# Tuning a minibinder against a CVNH domain-containing protein

The surface this binder covered was a stretch of beta strands and connecting loops on a CVNH domain-containing protein from Pseudomonadota. Charged side chains lay there among small residues and aromatic rings, and the 91-residue minibinder met them mostly with strands of its own.

Target sequence: MWRFLLLSVLAFGPATIFDARAAAAQDQSGSFRSPSDNIHCYYDASEGDLWLRCDMAEGKQTYTVPPEDCDLDWGMSFLLGETGPAELTCHGDTVRDPRSAVLGYGSELVIGEIICQSEKTGLTCRNGEGHGFHLAKAGQKMF

Starting binder: GGIEMFVYDAKLSEETLRELIKKAIKEAKKDNRAALIIIRDKETGDSYTLWRARDGQPNVEKPFTLENGDDAKEFDDAEEAIDAALAKVKQ

Backbone model:
């Protein structure tokens, strides 16, 4: 076990072998999607503060109370900054982009302090404070 | 608040997975964070997610959720949730 610390510590976290491919976002804005095309995300830092929004097309909607003063679409669109909790988005648009890169299952994308992990069980994005969301057809969780 | 993430190999023994899951829940609880525990089989790509909500998390009826993306089941009891997760993983 400890005999491999010299080789494995450079690339990996705690005690288990990760198969995840980590990538870092290079631009101030970009988009990606889940392999099933059900989840589309867009991030942007051009106004200074980085934010990430993910839209989910299909699934059992977990959050059924509208955001305050929202007369647009809501419920399956989630916003996360580098700090603070995730929030439901009140939106009149979509971030769906079928040409966006696929974040493959088992892979992660690092977007500033935000990390998104793609799994068959869903997409999880969390910020440096540990806040974020998990999006799956069975349900969504903000934390 | 927030979440701690743990990713484990489905090929680990049931005994090892049980101990790792218990440890993950305890570690997340120390910081008052939710635990997200992903158990993935690298060969098949199958995965299962076991959630434990943090203490005091709003809008939570049962603290544990076991899901595979399409389906979810909730539990009040940690041992029941862990047993269910391992039963799915080792099928």
């Amino acid at each position: 076990m400890w005999r491999f610390l010299l080789l494995s510590v450079l690339a990996f976290g705690p005690a288990t072998i990760f198969d995840a491919r980590a990538a870092a976002a290079q631009d101030q804005s970009g988009s990606f999607r889940s392999p099933s095309d059900n989840i589309h995300c867009y991030y942007d830092a051009s106004e200074g503060d980085l934010w990430l929004r993910c839209d989910m097309a299909e699934g059992k909607q977990t959050y059924t109370v509208p955001p305050e003063d929202c007369d647009l679409d809501w419920g399956m669109s989630f916003l996360l900054g580098e700090t603070g909790p995730a929030e439901l988005t009140c939106h009149g648009d979509t971030v769906r982009d079928p040409r966006s890169a696929v974040l493959g299952y088992g892979s992660e994308l690092v977007i500033g302090e935000i990390i998104c992990q793609s799994e068959k069980t869903g997409l999880t994005c969390r910020n440096g404070e540990g806040h974020g969301f998990h999006l799956a057809k069975a349900g969504q969780k903000m934390f | 608040g927030g979440i701690e993430m743990f990713v484990y190999d489905a090929k680990l023994s049931e005994e090892t997975l049980r101990e790792l899951i218990k440890k993950a829940i305890k570690e997340a609880k120390k910081d008052n964070r939710a635990a997200l525990i992903i158990i993935r089989d690298k060969e098949t790509g199958d995965s299962y997610t076991l959630w434990r909500a943090r203490d005091g998390q709003p809008n939570v009826e049962k603290p544990f959720t076991l899901e595979n993306g399409d389906d979810a089941k909730e539990f009040d009891d940690a041992e029941e949730a862990i047993d269910a997760a391992l039963a799915k993983v080792k099928q």

Each mutant was made from the best design so far, called the parent, and compared with it. All structures were computed, so every effect on binding is a prediction rather than a measurement.

1. As a result of I3W, predicted affinity fell sharply. Ile3, on the binder's first strand, had rested against the target's Arg126 and Phe143 and shared a backbone hydrogen bond with its Gly130. The mutant could not be placed reliably, perhaps because tryptophan was too bulky to let the backbones meet.

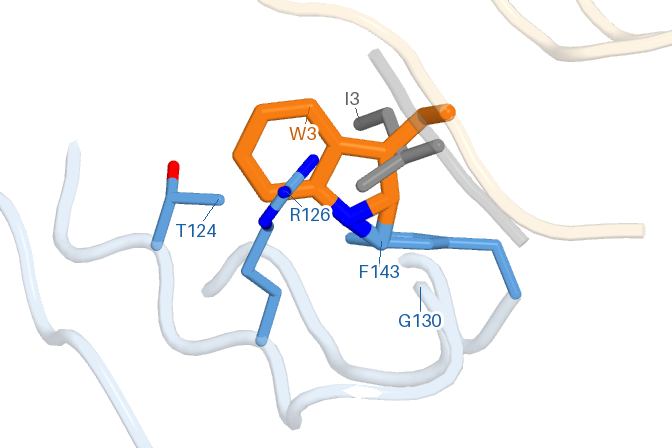
I3W near target Arg126, Gly130 and Phe143, with the old side chain gray, the new one orange and target residues blue. These views use one predicted model apiece and draw its polar contacts as dashes; the discussion ignores those that don't recur across predictions.

2. With Q57N, recognition of the target was expected to deteriorate. Gln57 had reached from a binder loop to hydrogen-bond with the backbone of target Met142. Asparagine carries the same amide on a shorter arm and may have fallen short, though no dependable complex emerged to show this.

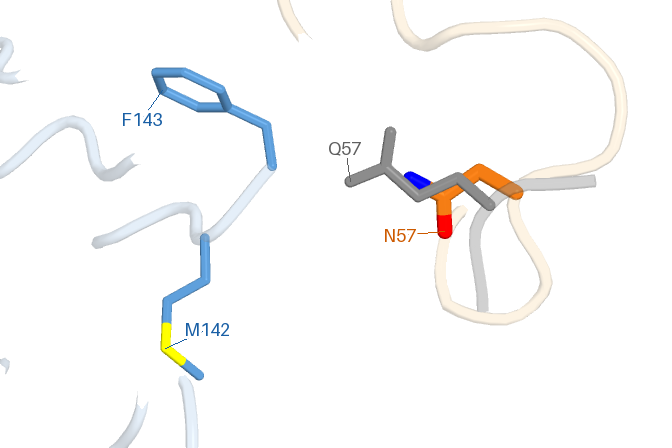
Q57N beside target Met142 and Phe143.

3. The S47T mutant's affinity was estimated to be lower than the parent's. Ser47, on the binder's third strand, had only grazed target Glu119, Lys120 and Thr121. Threonine adds just a methyl group, and with the mutant's placement uncertain, the contacts left the drop unexplained.

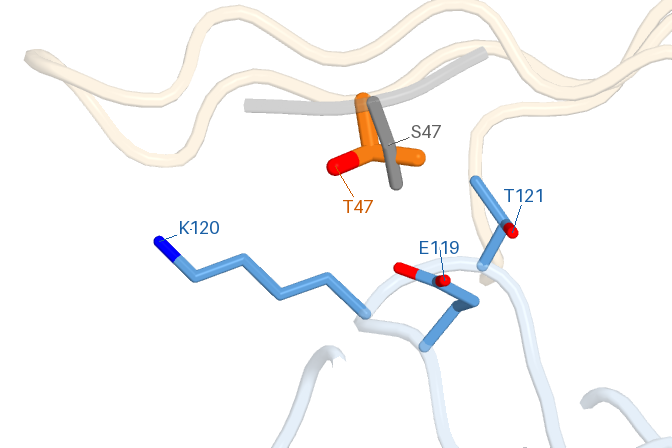
S47T facing target Glu119, Lys120 and Thr121.

4. M5R rendered the binder much less potent in the predictions. Met5, on the first strand, had lain against target Gln117 and Arg126. No convincing binding arrangement was found for the mutant, plausibly because a flexible nonpolar chain had become a positive charge next to the target's own arginine.

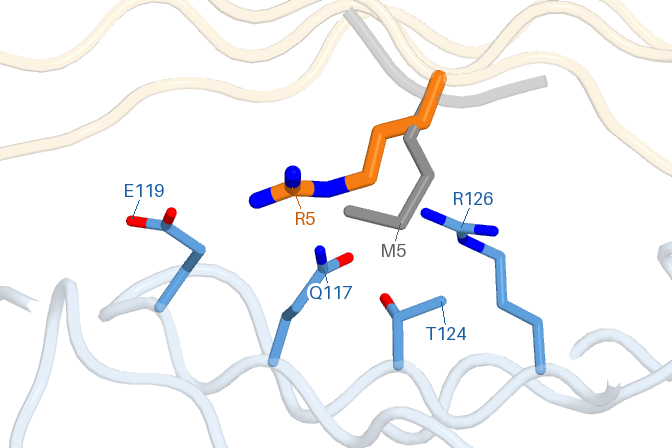
M5R among target Gln117, Glu119, Thr124 and Arg126.

5. If tested, I38Y was expected to come out far behind the parent. Ile38, on the binder's second strand, had packed against target Glu119. A long, rigid tyrosine may not have fitted the space that isoleucine filled, although the modelled complex was too uncertain to confirm a clash.

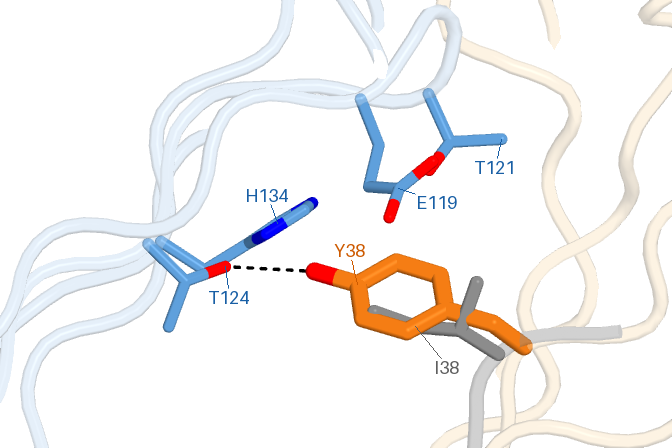
I38Y near target Glu119, Thr121, Thr124 and His134.

6. Computed affinity decreased as a result of G45D. Gly45, on the binder's third strand, had brushed target Lys120, whereas the aspartate leaned on target Tyr105. Binder Asp70 gained a salt bridge to target Lys137, while binder Arg33 lost its hydrogen bond to the backbone of target Glu129. These scattered changes suggested that the binder had shifted unfavorably.

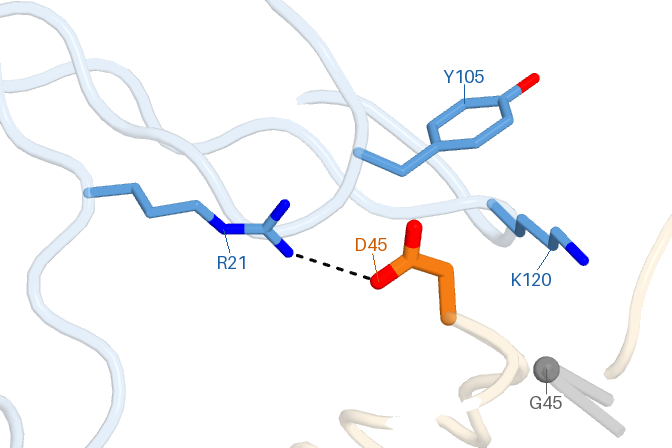
G45D with target Arg21, Tyr105 and Lys120.

7. With K42R, recognition of the target was predicted to continue essentially unaltered. Neither lysine nor arginine kept a lasting hold on the target from this binder loop, which probably explained why exchanging positive charges mattered so little. Binder Ser47 gained a hydrogen bond to the backbone of target Thr121, without evident benefit.

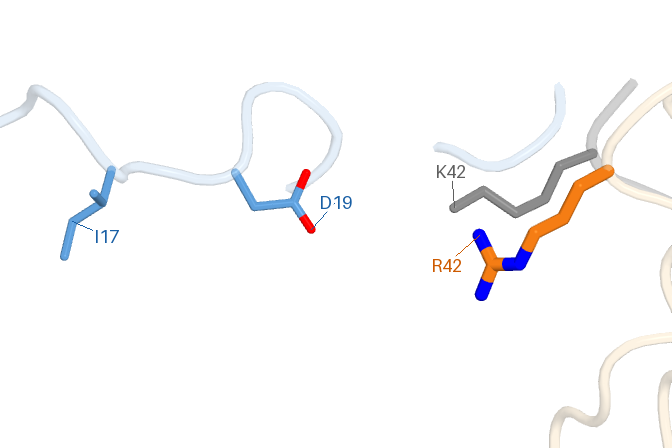
K42R shown with target Ile17 and Asp19.

8. The E67F mutant's affinity was estimated to be far higher than the parent's, and it became the new parent. Glu67, on the binder's fourth strand, had hydrogen-bonded to target His134. Phenylalanine instead spread across target Thr121, His134, Ala136, Gly139 and Lys141, suggesting that this patch rewarded burial under a broad nonpolar ring. Binder Ser47 also engaged target Glu119, Lys120 and Thr121. The gain came even though binder Trp51 left target Phe143 and binder Gln57 lost its bond to target Met142.

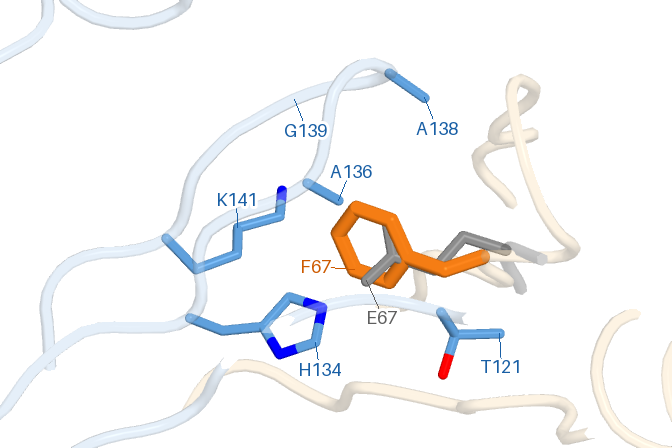
E67F amid target Thr121, His134, Ala136, Gly139 and Lys141.

9. I3V made the modelled binder more potent and was carried forward. Valine kept isoleucine's packing against target Arg126 and Phe143, along with the backbone bond to target Gly130. Binder Leu36 gained contact with target His134, while binder Glu74 lost a salt bridge to target Lys141. The smaller side chain may have let the strands settle together more comfortably.

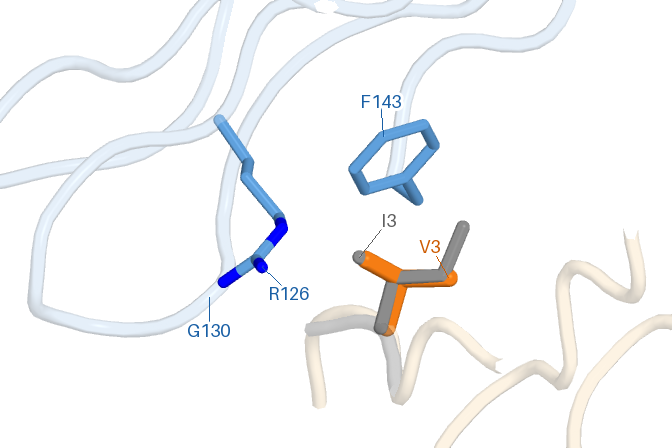
I3V beside target Arg126, Gly130 and Phe143.

10. R40H was predicted to finish behind the parent in a binding test. Arg40, on the binder's second strand, had touched target Gly106 and formed a salt bridge with target Glu119. Histidine still packed against that glutamate and hydrogen-bonded to it, but a shorter, mostly neutral side chain was probably a poor substitute for the charge pair.

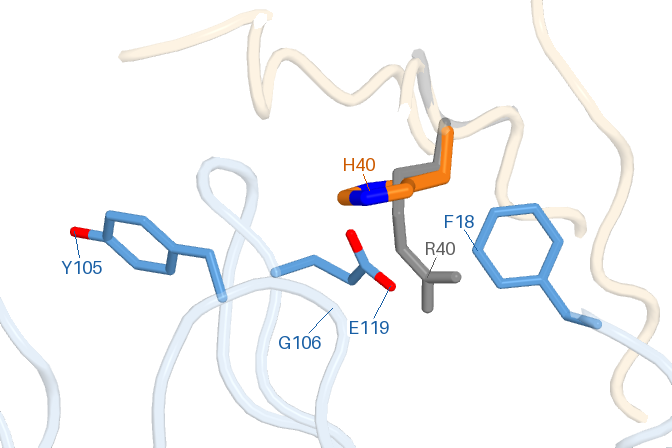
R40H near target Gly106 and Glu119, with the old binder overlaid on the new pose.

11. As a result of F67L, computed affinity dropped steeply. Of the target patch that binder Phe67 had covered, leucine reached only His134. Binder Leu36 also slipped off that histidine, and binder Ser47 lost a hydrogen bond to target Thr121. Being nonpolar was apparently insufficient here without the ring's breadth.

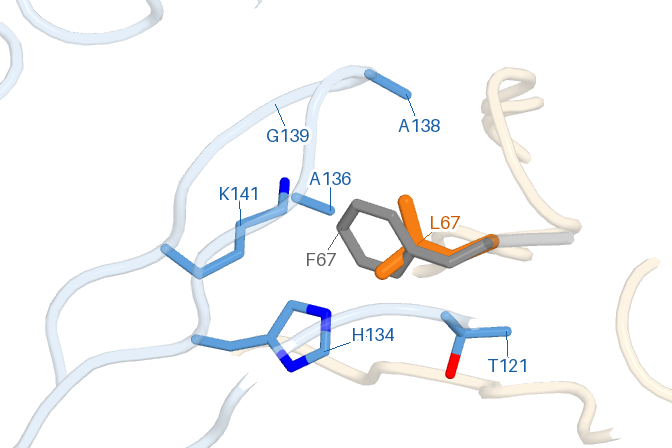
F67L amid target Thr121, His134, Ala136, Gly139 and Lys141.

12. With S47W, recognition was expected to deteriorate severely. In this parent, binder Ser47 hydrogen-bonded to target Glu119, Thr121 and the backbone of Lys120. Tryptophan kept the Glu119 bond and pressed against target Gly106 and Lys120, but gave up the other bonds. Binder Asp46 also lost its salt bridge to target Lys120, so the large ring seemed to disrupt a close polar network.

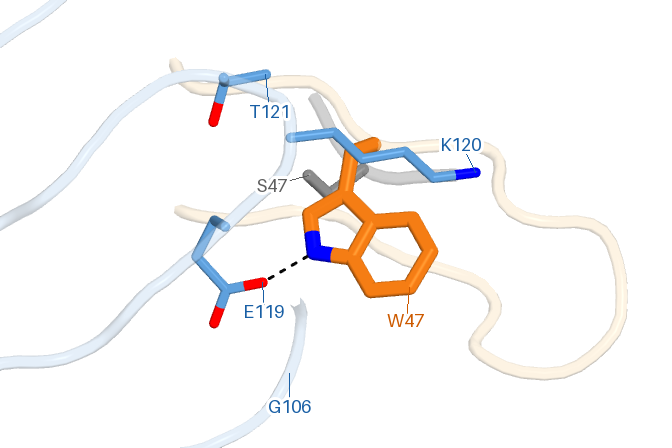
S47W facing target Gly106, Glu119, Lys120 and Thr121.

13. The affinity of S47T, now made in the parent carrying E67F and I3V, was estimated to be close to that parent's. Threonine kept the hydrogen bond to target Glu119 and lay against target Thr121, but lacked serine's other bonds. New packing of binder Met5 on target Thr124 and binder Ala72 on target Ala138 may have compensated. The mutation was not kept, and its earlier cost apparently depended on the surrounding interface.

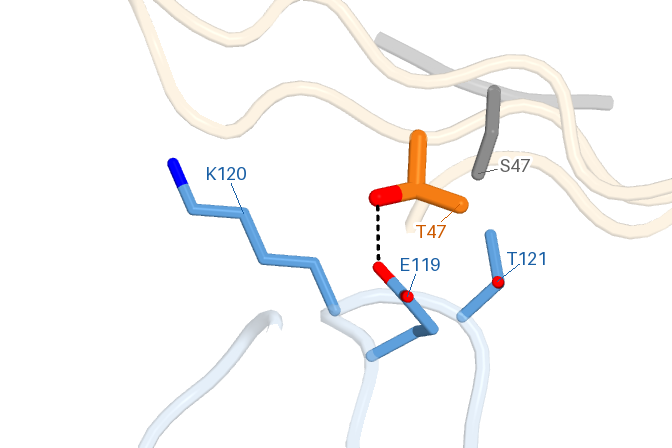
S47T alongside target Glu119, Lys120 and Thr121.

14. R40A left the binder less potent in the predictions. Alanine scarcely reached target Glu119, so the salt bridge disappeared, and binder Ser47 lost its hold on the same glutamate. Fresh contacts from binder Ser47 and Thr49 to target Thr121 did not make up the difference. As with histidine, the missing positive charge was a likely cause.

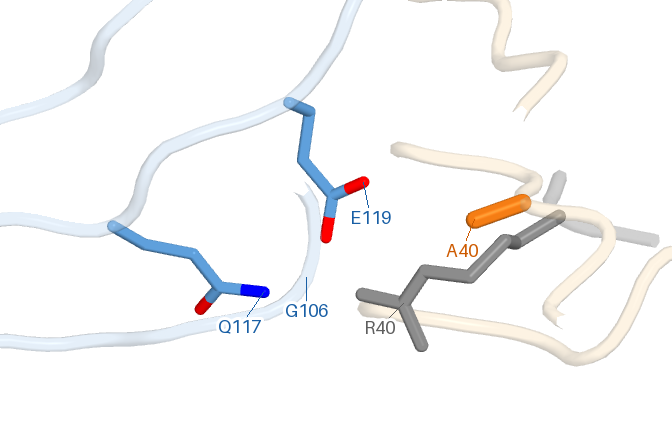
R40A near target Gly106, Gln117 and Glu119.

15. If tested, R33Y was expected to trail the parent. Arg33, in a binder loop, had donated a hydrogen bond to the backbone of target Glu129, which the stiffer tyrosine only skimmed. Losing that bond seemingly outweighed the return of the salt bridge between binder Glu74 and target Lys141.

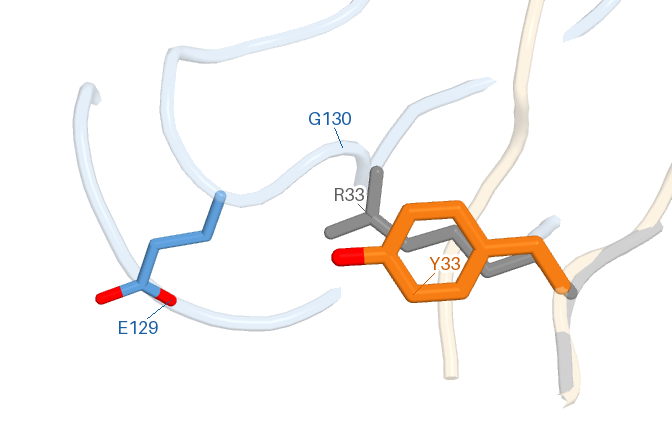
R33Y beside target Glu129 and Gly130.

16. Predicted affinity held after Q57T, and the parent was retained. Binder Gln57 had lost its hydrogen bond when E67F came in and now hardly met target Met142. Threonine made no persistent contact, but there was probably little left to lose, unlike when asparagine was tried.

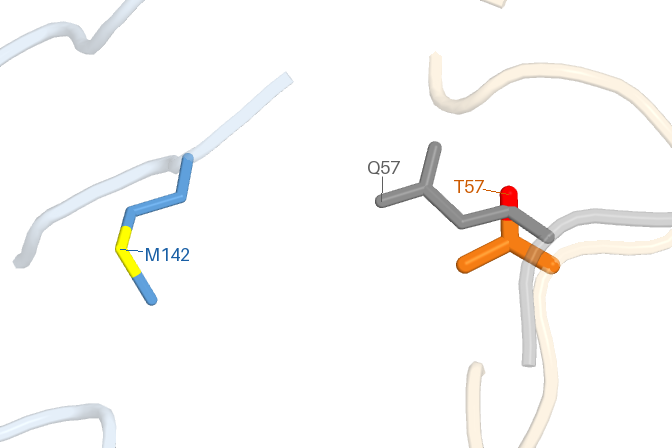
Q57T shown with target Met142.

17. With N68A, recognition of the target was predicted to improve, and the mutation was kept. On the binder's fourth strand, asparagine and alanine alike made only glancing contact with target Thr121, so local contacts did not explain the gain. Binder Ala72 newly settled against target Ala138, hinting at an indirect effect.

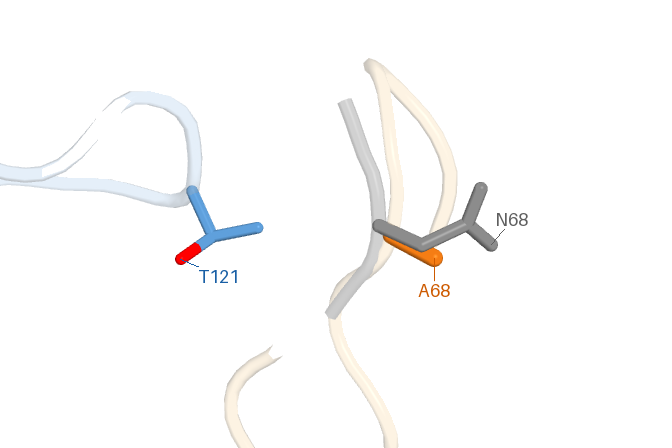
N68A near target Thr121.

The best design combined E67F, I3V and N68A. Its predicted binding was far better than the starting binder's, and its interface was modelled with confidence.

Final binder: GGVEMFVYDAKLSEETLRELIKKAIKEAKKDNRAALIIIRDKETGDSYTLWRARDGQPNVEKPFTLFAGDDAKEFDDAEEAIDAALAKVKQ

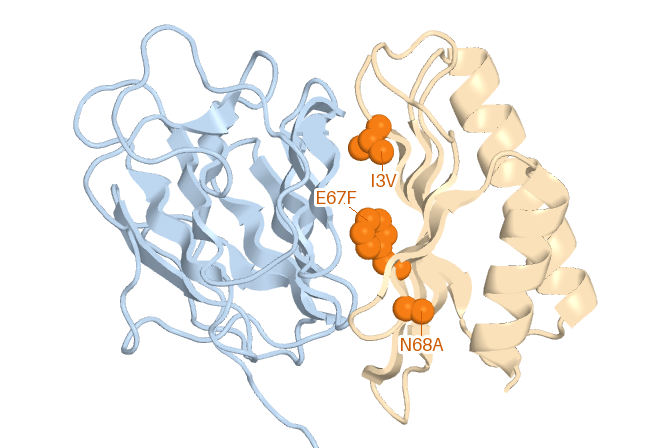
The final complex, with the target pale blue, the binder pale orange and side chains that differ from the start as orange spheres.

Above all, the predictions favored a broad aromatic ring at binder position 67, covering the target patch around His134, Ala136 and Lys141. They preferred compact nonpolar residues at binder positions 3 and 38, and methionine over arginine at position 5, opposite target Arg126. Alanine was favored over asparagine at position 68, for less clear reasons.

For the polar contacts, the predictions favored arginine at binder position 40 to pair with target Glu119, arginine at 33 to reach the backbone of target Glu129, and a small hydroxyl side chain at 47, most dependably serine. The changes to avoid most were large aromatics at binder positions 3, 38 and 47, a positive charge at 5, and loss of the ring at 67.